# Fitting a nanobody to a sulfur carrier

A glycine forms the very tip of our target, the molybdopterin synthase sulfur carrier subunit from Pseudomonadota, and carries the sulfur used to build the molybdenum cofactor. However plausible they look, all structures and binding effects here are computed, not measured.

Target sequence: MLSLVYFAWVREAIGRDEERIERPAPGTTVAALIAALAARGGAYAEAFGQPDKLRAALDQRFVPLDSPIGEARELAIFPPVTGG

Starting nanobody: EVQLVESGGGLVQPGGSLTLSCAASGFTLSGLDVAWYRQAPGKKRELVAGIFGKRRTMYMDSVKGRFTISRDNAKNSVYLQMNSLRAEDTAVYYCATDIELDGKEIAVWGQGTLVTVSS

The predicted pose of the binder on its target:
């Protein structure tokens, strides 16, 4: 299982602090997972439809969105602090 | 009015330590997401560390294990403890947060504090 953790307006839009999902296929990037989340529609499409407005961390390390998730236990998805 | 003020920068030798402070005035910092950024001359500003929600901390890879972000709500402040400093850590360090004012998200940045790591 992989834990997804949401902060700031992402958390508010989704309506939850975190969720657990089945681990994606090996080699899946953070960007690919964000696209899959956006495909759920609704609040997920709104929050995750513009990935250039998002940052990510794997196991508390900031990573580019093109990073593979690998063996990380946790993926945090959040806007840049100072979203302007 | 609303303000963030960084302090604690200075000149230090490689391997040394500094503690940076980020004090808020005009608003309450508790519960807000706060980040430290740094910018070296001629380089893009980079996200160094953040404290999110109550106590979730996150770091850029090159500083994880050496830097620690923390919050002291009684002092309305956030800190960056920097250990095992290296020449590449030389930069102006800024703290920043977002606040909501009149339904708008407003960025608040400090003025920066210079850290120089040099032998």
């Amino acid at each position: 299982m992989l834990s997804l953790v949401y902060f700031a307006w992402v958390r508010e839009a989704i309506g939850r602090d975190e969720e657990r999902i089945e681990r994606p296929a090996p080699g899946t990037t953070v960007a690919a997972l964000i696209a899959a989340l956006a495909a759920r529609g609704g609040a997920y499409a709104e929050a995750f439809g513009q990935p250039d407005k998002l940052r990510a961390a794997l196991d508390q390390r900031f990573v580019p969105l093109d990073s593979p998730i690998g063996e990380a236990r946790e993926l945090a998805i959040f806007p840049p602090v100072t979203g302007g | 009015e609303v303000q963030l003020v960084e302090s604690g920068g200075g000149l230090v030798q490689p391997g040394g330590s500094l503690t940076l402070s980020c004090a808020a005035s005009g608003f309450t910092l508790s519960g807000l997401d706060v980040a430290w950024y740094r910018q070296a001359p001629g380089k893009k500003r980079e996200l160094v560390a953040g404290i999110f929600g109550k106590r979730r901390t996150m770091y850029m890879d090159s500083v994880k294990g050496r830097f620690t972000i923390s919050r002291d709500n009684a002092k309305n402040s956030v800190y960056l403890q920097m250990n095992s400093l290296r020449a590449e850590d030389t930069a102006v360090y800024y703290c920043a947060t977002d606040i909501e004012l009149d339904g708008k998200e407003i960025a608040v940045w400090g003025q920066g504090t210079l850290v120089t790591v040099s032998s």

Numbering is sequential along each chain, not by an antibody scheme. At the start, the binder's F52 and M58, in CDR2, cover target F7, F62 and F78. CDR3 and nearby framework residues meet V81 and T82 in the target's tail. Each variant is made from, and compared with, the best design so far, called the working design.

## A107G

Q: What happens when A107G removes a methyl group from CDR3?

A: Predicted binding is improved, and the swap is kept. Alanine rests against target T82, whereas glycine hardly meets it. The missing methyl may give the tail room or let the binder's backbone adjust.

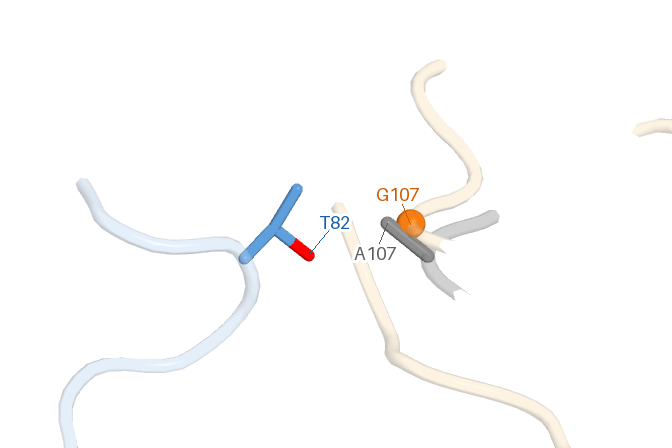
A107G beside target T82, with the old side chain gray, the new one orange and target residues blue. In every panel, a dashed line is a polar contact in that particular model; the text counts only contacts that most of the models share.

## D98W

Q: How does a large aromatic in CDR3, D98W, fare?

A: Predicted binding is essentially unchanged, so D98 stays. Aspartate hydrogen-bonds to target T82; tryptophan instead lies against target A8, P79, P80 and V81, while binder D33 gains a salt bridge to target R11. The gains and losses may cancel.

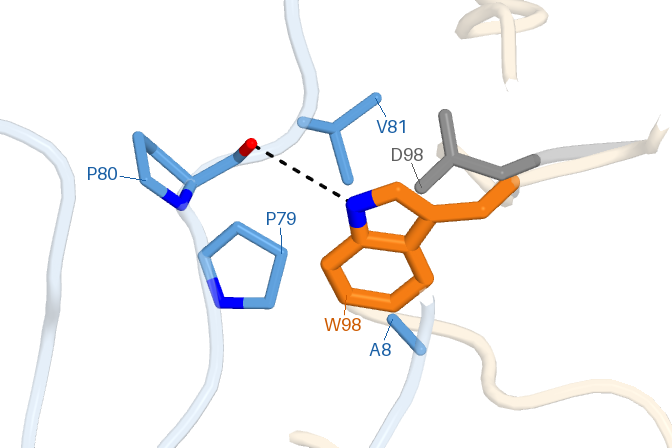
D98W with target A8, P79, P80 and V81, the old binder laid onto the new pose.

## Y59N

Q: What follows when Y59N exchanges a CDR2 ring for a small amide?

A: The variant underperforms in silico. Both residues form backbone-to-backbone hydrogen bonds with target Q60 and F62, so the contacts do not explain the loss. The ring may help support the binder's own structure.

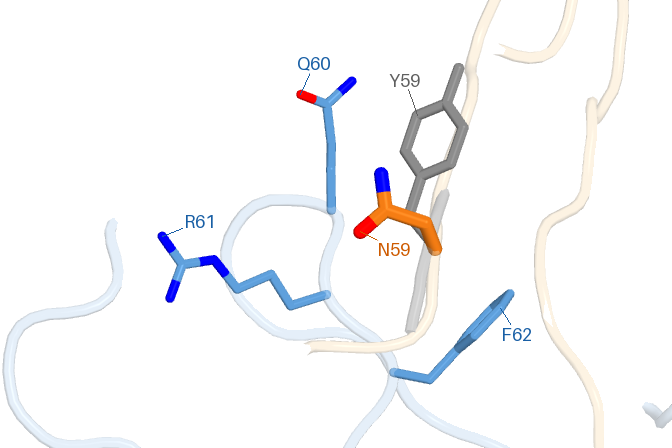
Y59N beside target Q60, R61 and F62.

## A96L

Q: What does a longer hydrophobic side chain in CDR3, A96L, do?

A: It is predicted to weaken binding. Alanine only grazes the tail, while leucine presses on target V81, T82 and G83. Binder D98, however, loses its hydrogen bond to the target's T82 backbone, suggesting that the bulk displaces the tail.

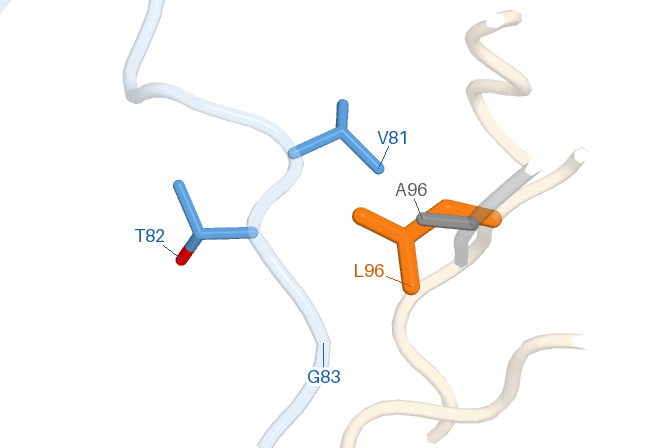
A96L with target V81, T82 and G83.

## Y59W

Q: How does Y59W, one aromatic for another, compare?

A: It is about as likely to bind, by the model, and tyrosine stays. The backbone bonds to target Q60 and F62 persist, with added packing on Q60. Set beside Y59N, this suggests that either ring supplies something asparagine lacks.

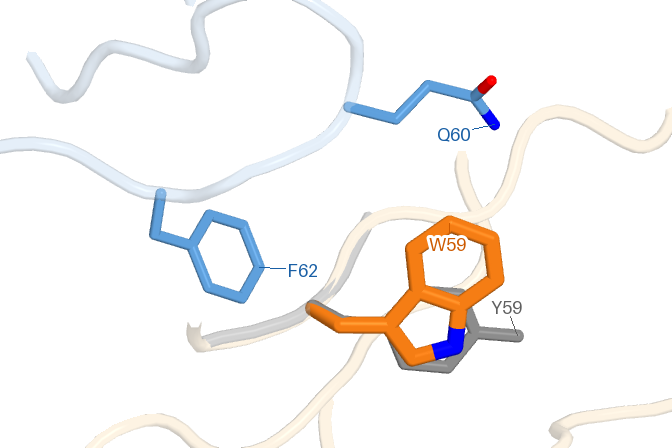
Y59W next to target Q60 and F62.

## A96Q

Q: What if A96Q puts a long polar side chain near the tail?

A: The predicted loss is large. Alanine sits lightly by target V81 and T82, but with glutamine the binder cannot be placed reliably. Since leucine also loses, limited space is a reasonable inference.

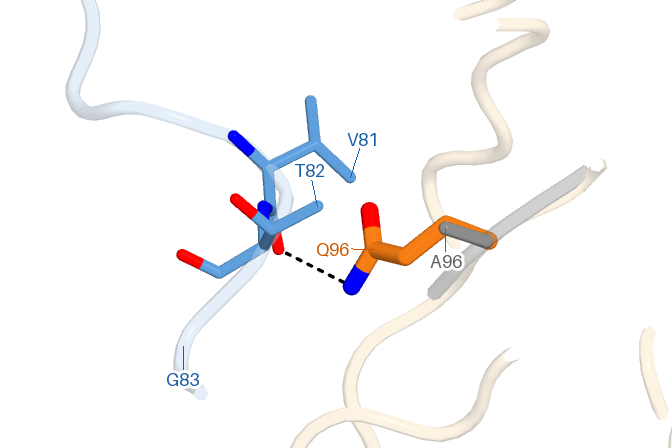
A96Q with target V81, T82 and G83.

## T97W

Q: How does the neighboring CDR3 position respond to T97W?

A: Predicted binding is reduced. Threonine skims target V81 and T82, and tryptophan, for all its size, only skims V81. Among other shifts, binder W109 loses its packing on target T82, so the cost may be indirect.

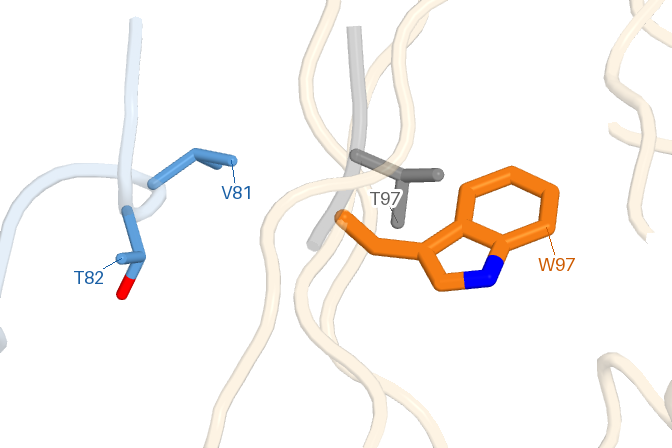
T97W near target V81 and T82.

## V108T

Q: Does V108T, trading a methyl for a hydroxyl in CDR3, matter?

A: Predicted binding stays about level, and valine remains. Both residues only brush target T82, and their similar branched shapes probably make them interchangeable here.

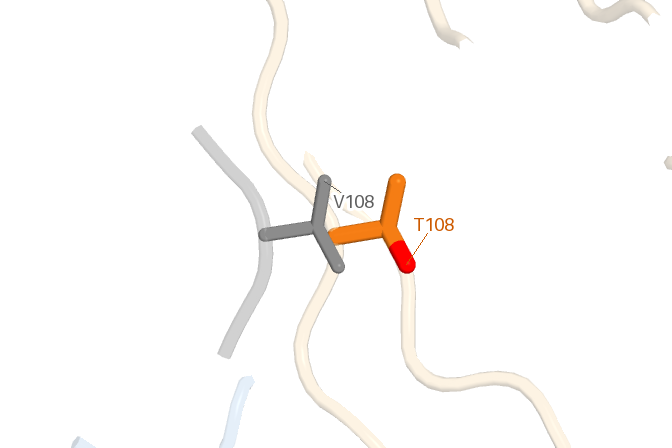
V108T, with no target residue close enough to draw.

## R56A

Q: What comes of trimming a charged CDR2 side chain with R56A?

A: It brings a predicted gain and joins A107G in the working design. Arginine touches target V5 and F7 and forms a salt bridge with E74; alanine keeps only the F7 contact. Lost contacts do not explain a gain, but ordering and desolvating a flexible arginine may cost more than its salt bridge repays.

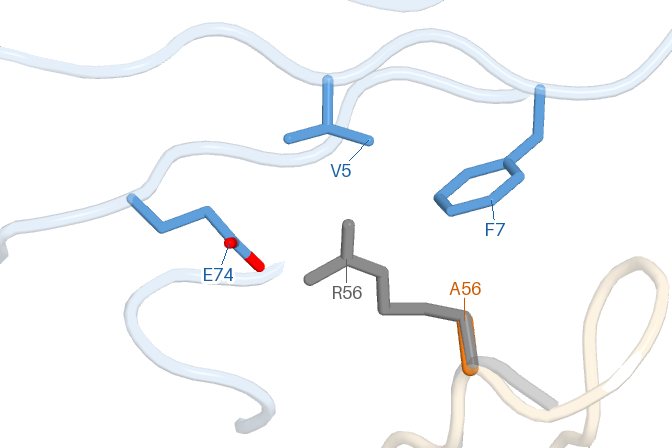
R56A with target V5, F7 and E74.

## M58F

Q: What happens when M58F sets a ring against the target's aromatic patch?

A: The variant is less likely to bind, by the model. Methionine spans target F7, A57, Q60, F62, A76 and F78. Phenylalanine keeps all but F78, and binder F52 loses target F62. A flexible chain may follow this surface better than a rigid ring.

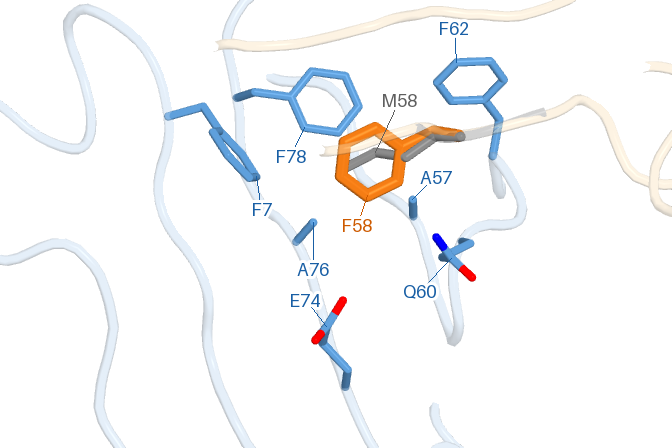
M58F among target F7, A57, Q60, F62, A76 and F78.

## R55D and D98N

Q: How do R55D in CDR2 and D98N in CDR3 fare together?

A: The pair outperforms the working design in silico, and both swaps are carried forward. Binder position 55 has no lasting target contact either way. N98 keeps aspartate's bond to the target's T82 backbone and adds one to the P80 backbone, plausibly because an amide can donate hydrogen bonds. Binder R45 also reaches the target's terminal G84, though some packing elsewhere is lost. Neither swap can be credited alone.

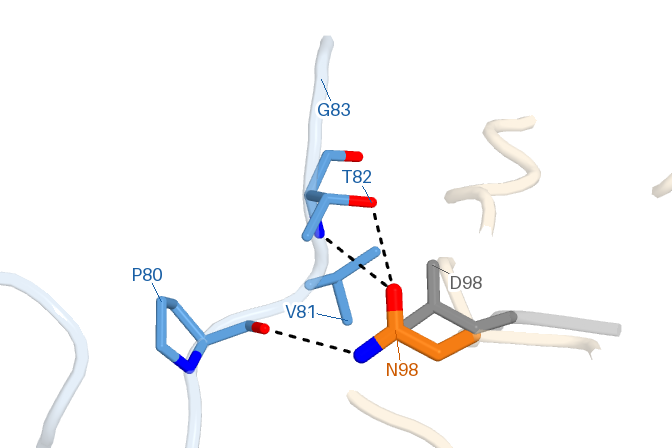
D98N beside target P80, V81, T82 and G83.

## M58F on the updated design

Q: What does M58F do with D55 and N98 in the binder?

A: Predicted binding is sharply reduced. The ring touches the same target residues as methionine, but binder F52 again loses target F62, and binder R45 releases target G84. The ring seems to disturb the fit around it.

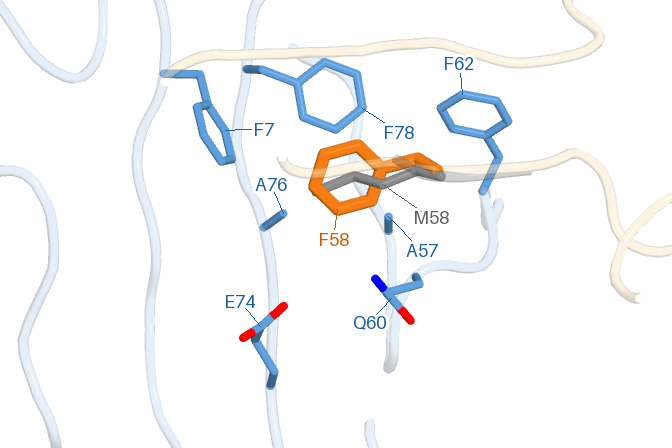
M58F with target F7, A57, Q60, F62, A76 and F78.

## T57S

Q: What is the effect of removing a CDR2 methyl group with T57S?

A: There is no clear predicted change, so threonine stays. Either residue makes only glancing contact with target Q60, suggesting that the methyl contributes little.

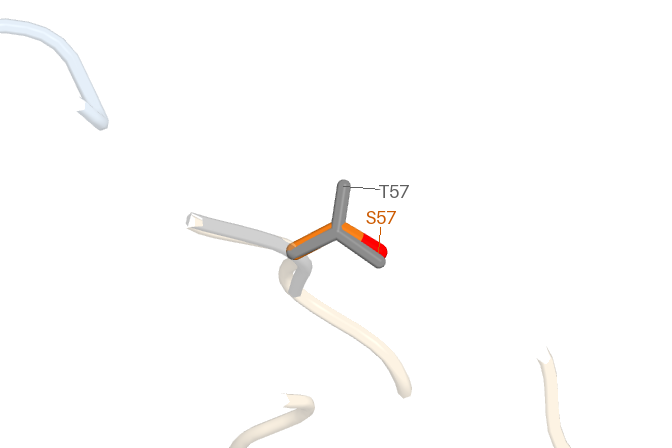
T57S, with no target residue near enough to show.

## D33E

Q: What if D33E lengthens an acidic side chain in CDR1?

A: The result is a predicted loss. Aspartate lies at the fringe of target F7 and A8, while glutamate settles against A8. That closer contact leaves the loss unexplained.

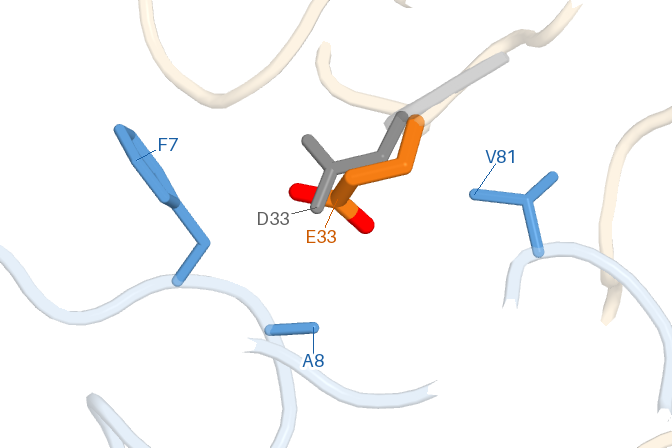
D33E near target F7, A8 and V81.

## F52M

Q: How does F52M, a flexible chain in place of a CDR2 ring, perform?

A: It is predicted to weaken binding greatly. Phenylalanine touches target F7, F62 and F78, whereas methionine misses F62. A broad, flat ring probably bridges this aromatic cluster in a way a thin chain cannot.

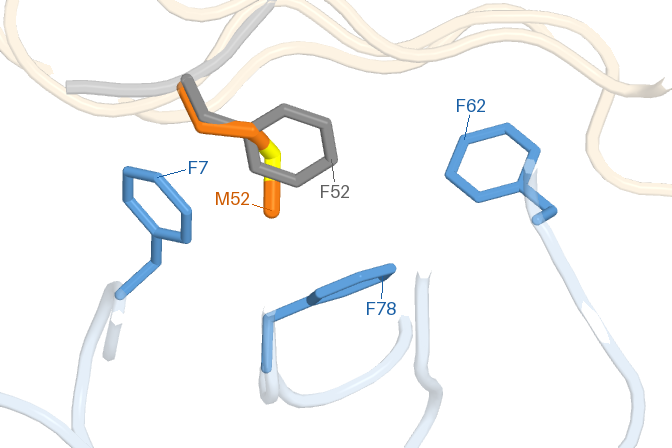
F52M against target F7, F62 and F78.

## M58Q and N98Y

Q: What happens when M58Q is combined with N98Y?

A: The variant is far less likely to bind, by the model, and no dependable complex emerges. Glutamine puts a polar group where methionine covers target F7 and F62, and tyrosine removes the amide that bonds to target P80 and T82. Either or both could be responsible.

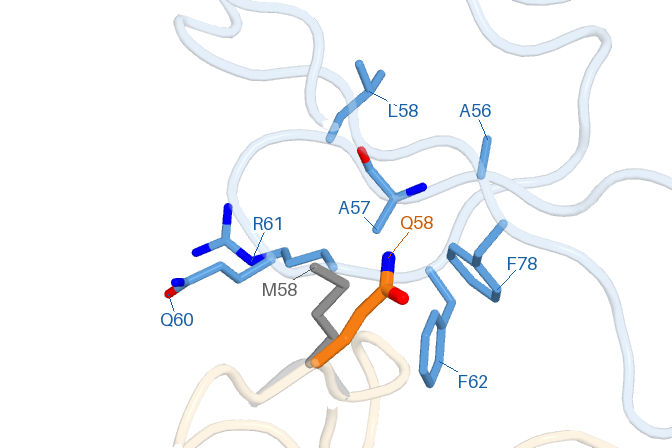
M58Q laid onto the earlier design's pose, with target residues including A57, Q60, F62 and F78.

## T97H

Q: How does a polar ring in CDR3, T97H, fare?

A: It underperforms badly in silico. Both residues scarcely reach target V81, so the contacts offer no explanation. With tryptophan also losing, the small, branched threonine may be helping to shape CDR3.

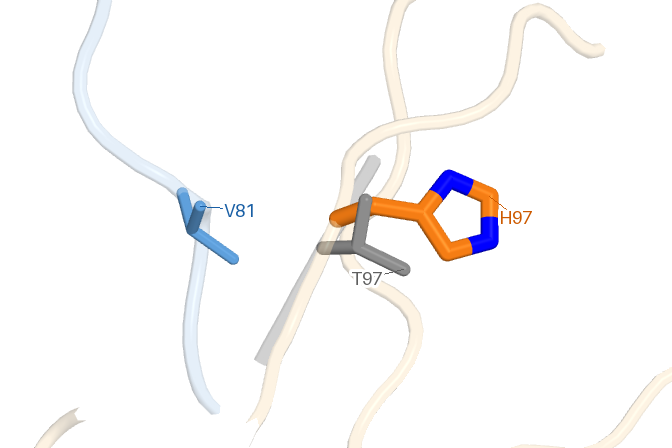
T97H near target V81.

## D33W and G107A

Q: What follows from enlarging two binder residues with D33W and G107A?

A: A large predicted loss follows. Unlike the peripheral aspartate, tryptophan lies on target P80 and V81. Alanine replaces glycine's backbone hydrogen bond to target T82 with packing on T82 and G83, and binder R45 loses target G84. The tail may be crowded, but the two effects cannot be separated.

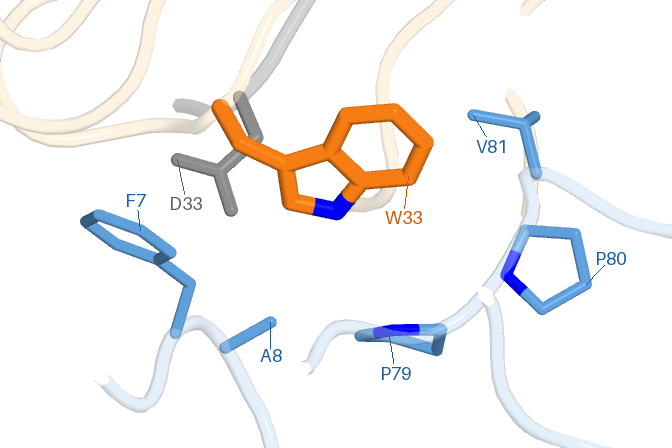
D33W with target F7, A8, P79, P80 and V81.

## N98D and I106V

Q: What do N98D and I106V, both in CDR3, do together?

A: Predicted binding is reduced, and neither is kept. Aspartate holds the target's T82 backbone but lacks asparagine's bond to P80, while valine loses isoleucine's faint contact with T82. This fits a useful role for the amide, although I106V may share the blame.

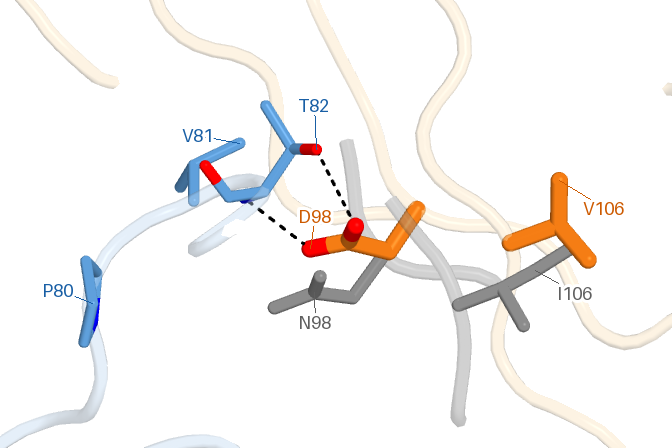
N98D and I106V with target P80, V81 and T82.

## The resulting design

The best design overall carries R55D, R56A, D98N and A107G. By the model, it is far more likely to bind than the starting nanobody, and its interface is predicted with confidence.

Final sequence: EVQLVESGGGLVQPGGSLTLSCAASGFTLSGLDVAWYRQAPGKKRELVAGIFGKDATMYMDSVKGRFTISRDNAKNSVYLQMNSLRAEDTAVYYCATNIELDGKEIGVWGQGTLVTVSS

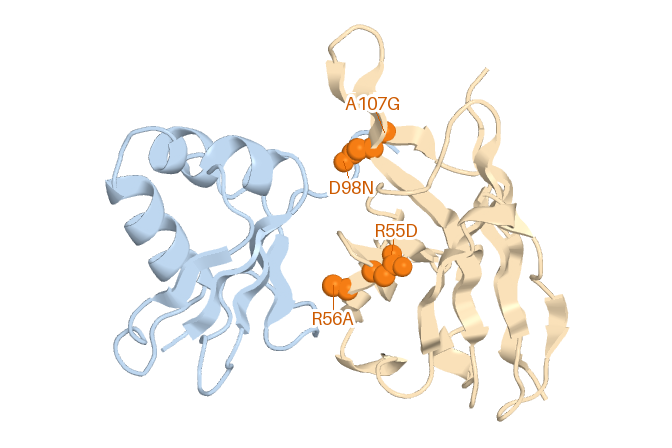
The final complex, with the target pale blue, the binder pale orange and side chains that differ from the start as orange spheres.

## What this target wants

Over the target's F7, F62 and F78, the predictions favor an aromatic ring at binder position 52 and a flexible, hydrophobic methionine at 58. Binder position 59 pairs its backbone with target Q60 and F62 and does best with an aromatic side chain, while binder D61 forms a salt bridge with target R61. At binder position 56, alanine is preferred to arginine.

Along the target's tail, the predictions favor room and hydrogen bonds. The binder's Y37, R45, N98 and W109 bond to the tail's backbone, with small residues at 96 and 107 and threonine at 97 alongside. The amide at 98 is favored in company with binder D55, but is untested alone.

The modelled losses warn against enlarging binder positions 33, 96, 97 or 107, removing the ring at 52 or 59, and adding one at 58. Extra contact is a poor guide here, since several variants touch more of the target yet are predicted to bind less well.